# Side-chain recognition between a minibinder and a cobalt chelatase

The target is an archaeal cobalt chelatase.

Target sequence: MDPSVVVCSGCCCGRVDRGHPEVPIDHLNEAWEMYQLGEKVDLTISGCLGPCSMHNVSKLITNNKEIWIGELDRQEHYDAIVSWAIEISQSVYDVKIPEILKSQIFTPDSKYLA

Starting minibinder sequence: SEIEREIRRALREILRRAPDASPKEVAREVAREVSRRFGVRVRGSAWVDPREGYVSYTFFVRDRSGRPYMFQFYKRDIEALLQ

The two are predicted to dock like this:
Amino acid sequence: MDPSVVVCSGCCCGRVDRGHPEVPIDHLNEAWEMYQLGEKVDLTISGCLGPCSMHNVSKLITNNKEIWIGELDRQEHYDAIVSWAIEISQSVYDVKIPEILKSQIFTPDSKYLA
Amino acid sequence: SEIEREIRRALREILRRAPDASPKEVAREVAREVSRRFGVRVRGSAWVDPREGYVSYTFFVRDRSGRPYMFQFYKRDIEALLQ
């Protein structure tokens, strides 16, 4: 599976009316254009991804592995996603999940995994 | 780095003269100024936390050799330098 980032933008994501930050779609698109990340890492701005109790969620996908991250309530979380994508695009060996995102990892209900 | 220091300086200057300016406008203006001065690509964005109200800025930079850099600043940290 090609490396990719899937960012939720629907349903329970970006609910400013509930105190959650808007999803920074333009910011992510600018990073992908600026650093030409799309040559190596797909970016998908998706509708609902399902786990609404985690609010702003995204998926990081590599080598047939999906890593779900949720409660993305700070700009540093999305900037860390960009940093991860930059390292993947540069073919950095053994790219690690940025430390700030490790506490955001969650296991979704199995019905969302396939 | 020289670019990071200039971004910080430009942020400080704009916030001194226009402390209530739109965060996104501040970021875009700083990016334009630094991009022009250094001849490099700079994109700026801003974030306002809906719960705590803090403001942060992120600058995407590609230096002359094409190397990517990303710089983040909190408005409160810049404002502390004005006092």
């Amino acid at each position: 599976m090609d490396p990719s980032v899937v960012v939720c933008s629907g349903c329970c994501c970006g609910r400013v009316d509930r105190g959650h930050p808007e999803v920074p779609i333009d910011h992510l698109n600018e990073a992908w254009e600026m650093y030409q990340l799309g040559e190596k890492v797909d970016l998908t701005i998706s509708g609902c991804l399902g786990p609404c109790s985690m609010h702003n969620v995204s998926k990081l996908i590599t080598n047939n592995k999906e890593i779900w991250i949720g409660e993305l309530d700070r700009q540093e979380h999305y900037d860390a996603i960009v940093s991860w994508a930059i390292e993947i695009s540069q073919s950095v060996y053994d790219v690690k999940i940025p430390e700030i995102l490790k506490s955001q990892i969650f296991t979704p209900d199995s019905k969302y995994l396939a | 780095s020289e670019i990071e220091r200039e971004i910080r300086r430009a942020l400080r200057e704009i916030l001194r003269r226009a402390p209530d300016a739109s965060p996104k406008e501040v970021a875009r203006e700083v990016a334009r100024e630094v991009s022009r001065r250094f001849g490099v690509r700079v994109r700026g964005s801003a974030w306002v936390d809906p719960r705590e109200g803090y403001v942060s800025y992120t600058f995407f930079v590609r230096d002359r050799s094409g190397r990517p850099y990303m710089f983040q600043f909190y408005k409160r940290d810049i404002e502390a330098l004005l006092q």

All structures and binding effects described here are computed predictions, not measurements.

## The first strand and the loops

The thing to know about R41E, W47M and V48F together is that they are predicted to strengthen the interaction. On the binder's first strand, Glu41 rests against target Met34 as arginine did. Met47 gives up tryptophan's contacts with target Pro21 and Tyr78 but adds a backbone hydrogen bond to Gln75, while binder Phe48 grazes Pro21. No mutation can be credited alone here. This candidate becomes the template, the best design so far, on which further mutations are made.

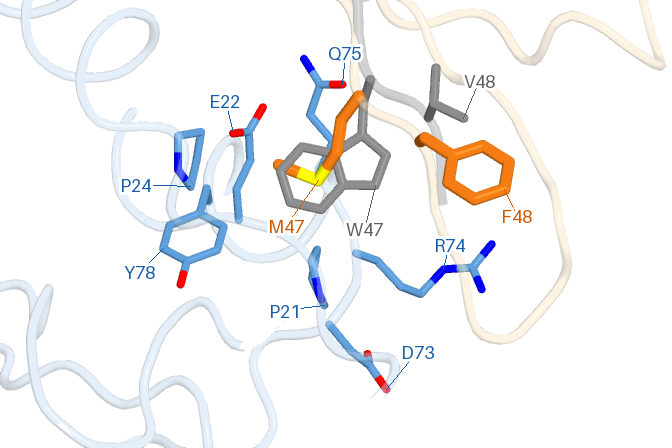
W47M and V48F near target Pro21, Pro24, Gln75 and Tyr78, with old side chains gray, new ones orange and target residues blue. Throughout, dashed lines are the polar contacts of just the one model drawn; the text goes by what most predictions agree on, which may be fewer bonds.

E52R is worth a look, because it doesn't move predicted binding. The loop residue now places a positive charge near target Arg74, which loses its hydrogen bond to binder Tyr74. These changes appear tolerable, and the template stays.

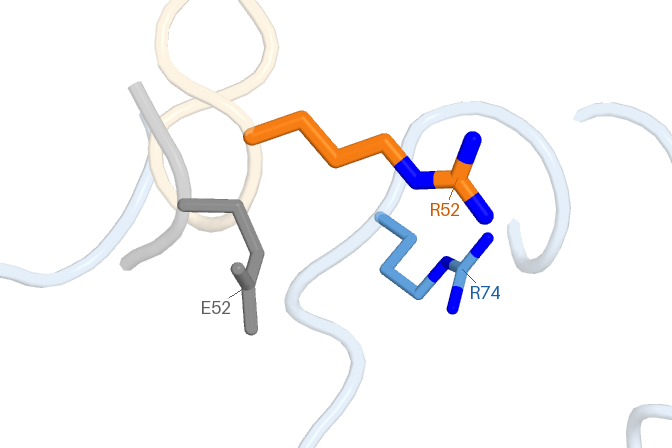
E52R beside target Arg74.

The model says V42Y weakens the interface. Val42, on the first strand, only brushes target Met34, and with tyrosine the binder cannot be placed reliably. The larger ring may not fit, though the contacts offer no explanation.

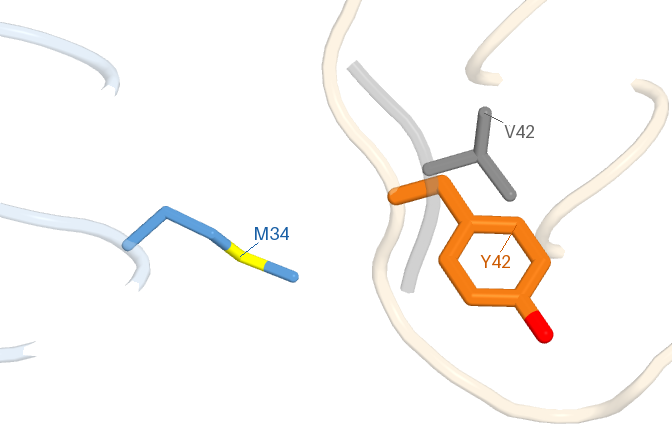
V42Y beside target Met34.

Computed against the template, Y74H is negative for binding. The binder's loop tyrosine hydrogen-bonds to target Arg74 and Glu76, whereas histidine merely lies against Glu76. Binder Ser56 also loses its bond to target Gln75. The shorter side chain plausibly lacks the necessary reach.

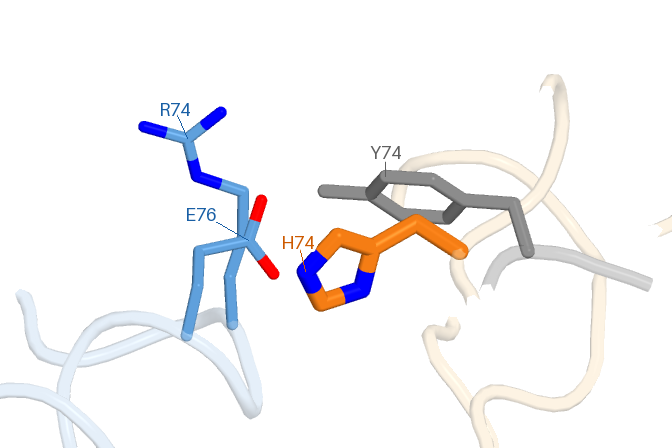
Y74H with target Arg74 and Glu76.

The R51K candidate's predicted affinity stays about level with the template's. Lysine preserves the loop's salt bridge to target Asp73, suggesting that either cation serves, although binder Met47 slips off target Pro24. Arginine is retained.

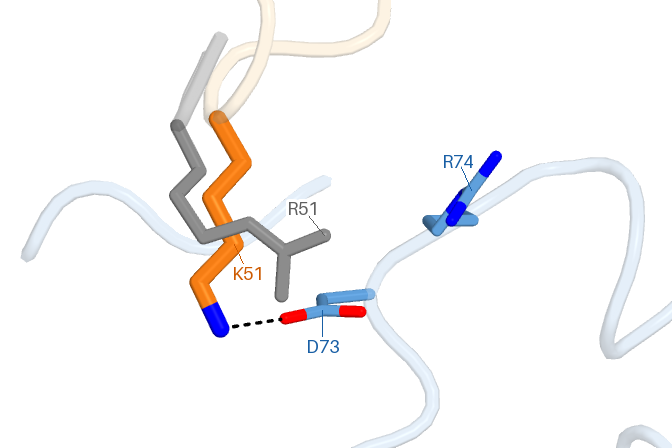
R51K near target Asp73 and Arg74.

The Y54F candidate is modelled as essentially no different from the template in binding. Neither ring holds a steady target contact from this second-strand position, so the hydroxyl seems dispensable at this stage. Tyrosine stays.

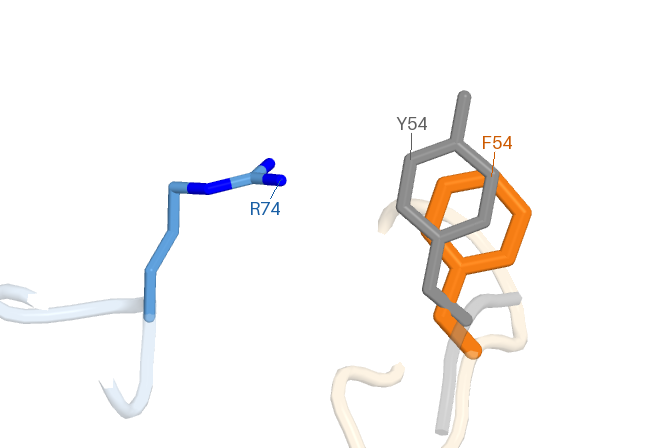
Y54F near target Arg74.

The thing to know about D49N, R51Y and E52F together is that they weaken the predicted interaction. Binder Asp49 and Arg51 give up salt bridges to target Arg74 and Asp73, respectively. Instead, Asn49 bonds to the Asp73 backbone and Phe52 lies against that charged pair, while binder Pro50 leaves target Gly19 and His20. Neutral contacts may be a poor substitute for complementary charges, but the individual effects are unresolved.

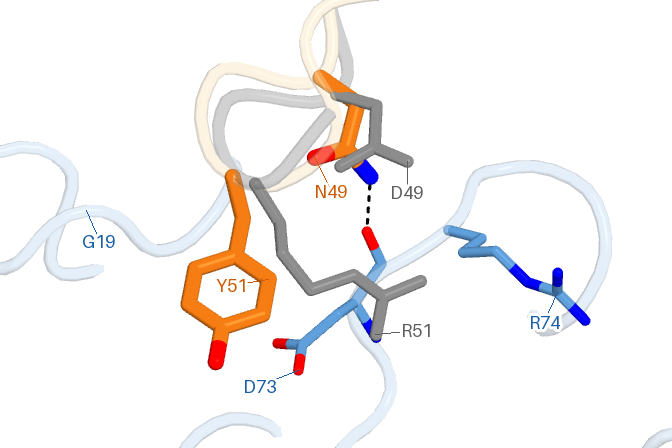
D49N and R51Y with target Gly19, Asp73 and Arg74.

## The sheet against the target's helices

A46P is worth a look, because it greatly improves predicted binding. Ala46 scarcely reaches target Gln75, and proline makes no lasting contact. Nearby, binder Arg43 gains packing against target Glu30, and binder Met47 meets target His27 while losing its Arg74 contact and backbone bond to Gln75. Proline restricts backbone rotation, so it may act by shaping the first strand. This candidate becomes the template.

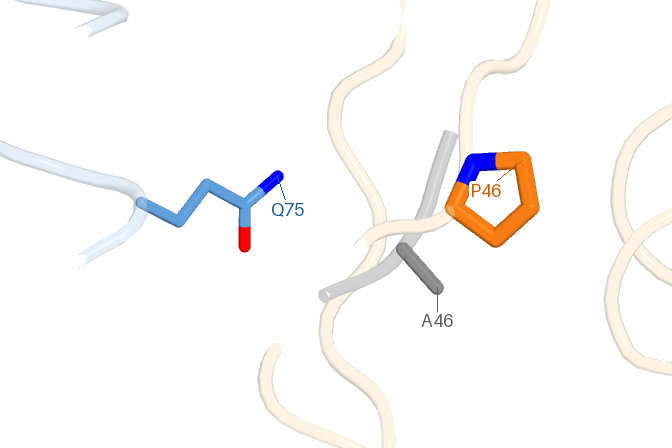
A46P near target Gln75.

The model says S45G, F60A and Y69F together severely weaken the interface, leaving no dependable binding arrangement. In the template, Ser45 hydrogen-bonds to target His27, and Phe60 covers target His27, Glu30, Ala31 and Tyr35. Binder Tyr69 bonds to Tyr35 through its backbone, which phenylalanine could also do. The truncations are therefore the likelier causes, though neither is tested alone.

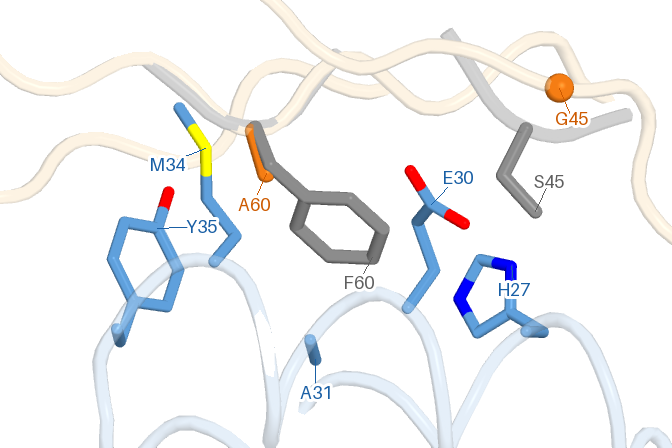
F60A and S45G, overlaid on the earlier design's pose, with target His27, Glu30, Ala31, Met34 and Tyr35.

Computed against the template, the combination of R43W, S56G and T58A is strongly negative for binding. It removes Arg43's salt bridges to target Glu30 and Glu33, along with the second-strand hydroxyls that bond to target Gln75 and, for Thr58, Asp79. The candidate's placement is uncertain, and lost polar contacts, tryptophan's bulk or glycine's flexibility could each contribute.

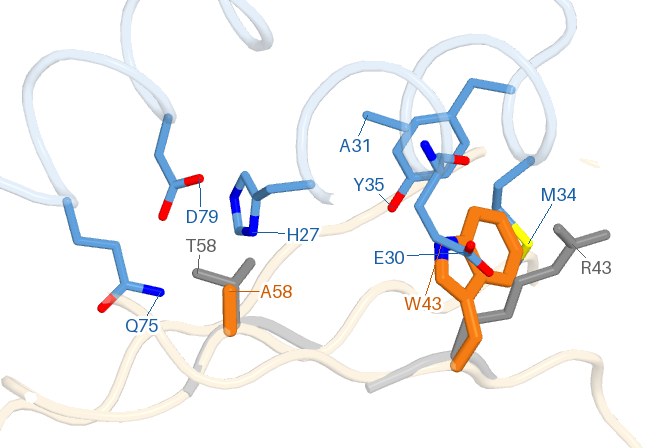
R43W and T58A, overlaid on the earlier design's pose, with target His27, Glu30, Met34, Gln75 and Asp79.

## The third strand and the surface around target Gln75

The Q72P candidate's predicted affinity rises far above the template's. On the third strand, glutamine's hydrogen bond to target Asp79 gives way to a glancing touch. Elsewhere, binder Pro50 trades target His20 for Val16, and binder Arg51 gains target Gly19 and the Asp73 backbone, while binder Ser56 and Met70 lose interactions. This exchange does not clearly explain the gain, which may reflect a more suitable backbone shape. The candidate becomes the template.

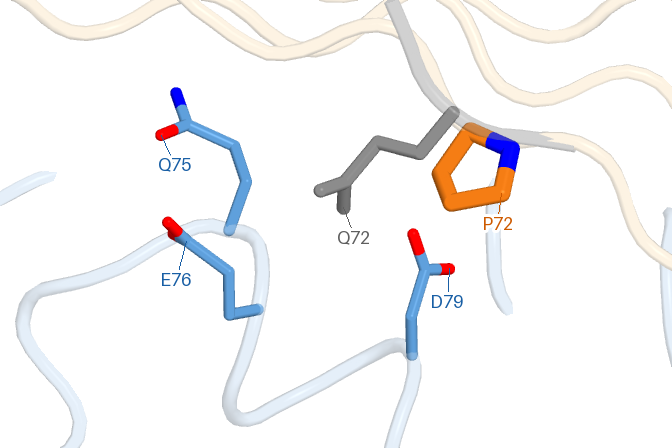
Q72P near target Gln75, Glu76 and Asp79.

The Y74N candidate is predicted to be a much weaker binder than the template. Binder Tyr74 now lies across target Gln75, Glu76 and Asp79 and hydrogen-bonds to Asp79. Asparagine offers only a bond to Glu76, and other polar contacts rearrange. As with histidine, a smaller side chain seems unable to span this surface.

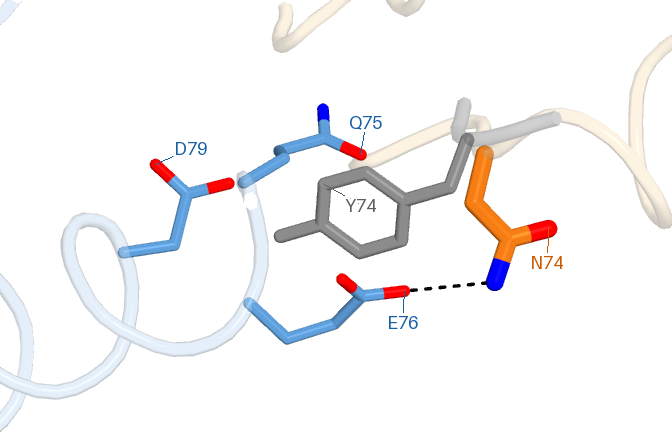
Y74N with target Gln75, Glu76 and Asp79.

The thing to know about M47W is that it weakens the modelled interaction. Restoring tryptophan adds contacts with target Pro21, Arg74 and Tyr78 but forfeits His27, and binder Pro50 and Arg51 lose their recently gained contacts. Flexible methionine may let the neighbouring loop settle better, even though tryptophan touches more of the target.

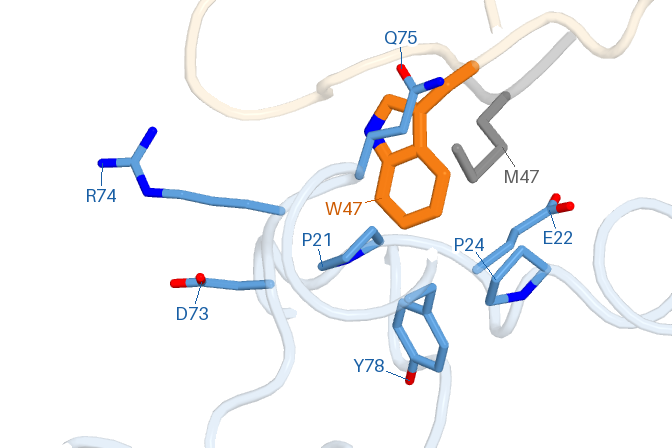
M47W among target Pro21, Pro24, Arg74, Gln75 and Tyr78.

The combination of Y54I, T58L and Y74F is worth a look, because it sharply impairs predicted binding. Each mutation removes a hydroxyl: in this template Tyr54 bonds to target Gln75, and Thr58 and Tyr74 to target Asp79. The binder sits differently, with Leu58 on target Val82 and Ser83, and Phe74 on target Ile86 and Glu87. Collectively, the polar groups probably help set its register.

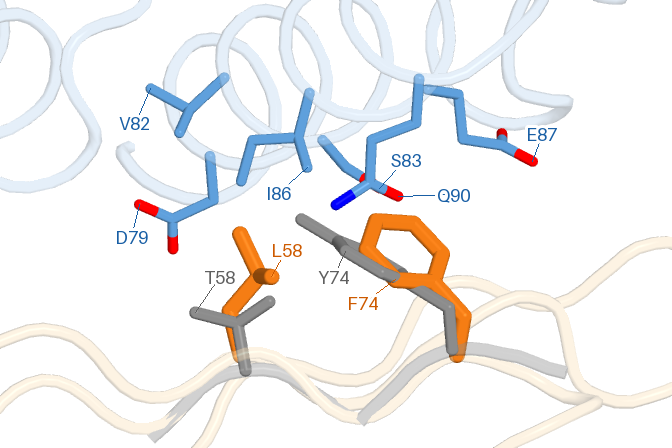
Y74F and T58L, with the old binder overlaid on the new pose, near target Asp79, Val82, Ser83, Ile86 and Glu87.

## The edges of the interface

The model says R51N, V61W and P68D together weaken the interface. Asn51 bonds to the backbone of target Gly19 but leaves Asp73, and Trp61 lacks valine's backbone bond to target Tyr35. Asp68 keeps Tyr35 but loses proline's packing against target Ile86 and Gln90, a partly nonpolar patch that may disfavor a carboxylate. No single cause can be assigned.

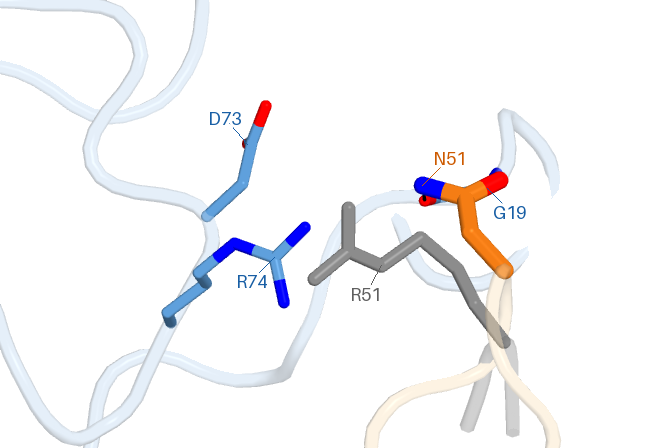
R51N near target Gly19, Asp73 and Arg74.

Computed against the template, R43Q is flat for binding. Glutamine still touches target Glu30 but loses the salt bridges to Glu30 and Glu33. New hydrogen bonds, from binder Ser45 to target Glu30 and from the binder's Met47 backbone to target Gln75, may compensate. The template keeps arginine.

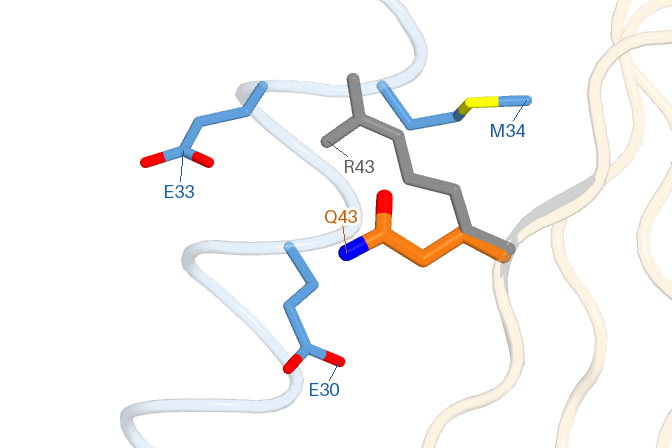
R43Q with target Glu30, Glu33 and Met34.

## The interface as a whole

The best design carries R41E, A46P, W47M, V48F and Q72P. It is predicted to bind far better than the starting design, and its interface is modelled with confidence.

Final sequence: SEIEREIRRALREILRRAPDASPKEVAREVAREVSRRFGVEVRGSPMFDPREGYVSYTFFVRDRSGRPYMFPFYKRDIEALLQ

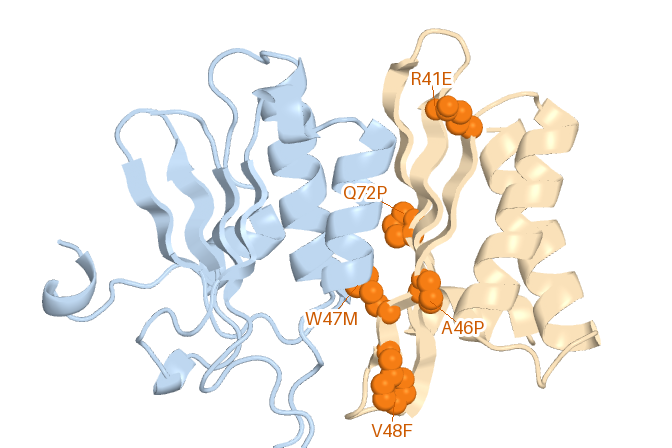
The final complex, with the target pale blue, the binder pale orange and side chains that differ from the start as orange spheres.

The predictions favor a sheet that combines nonpolar packing with well-placed hydroxyls. Binder Phe60 covers the target helix from His27 to Tyr35, Pro68 meets target Tyr35 and Ile86, Ser45 bonds to target His27, and Thr58 and Tyr74 bond to target Asp79. Single mutations support tyrosine at binder position 74, methionine over tryptophan at 47, and prolines at 46 and 72, which seem to contribute shape more than contact. Support for positions 45, 58, 60 and 68 comes only from contacts and combined mutations.

Binder position 51 accepts arginine or lysine opposite target Asp73, and position 43 tolerates glutamine. The predictions disfavor tyrosine at 42, smaller polar residues at 74, and wholesale removal of the charges at 49, 51 and 52 or of the hydroxyls facing target Gln75 and Asp79.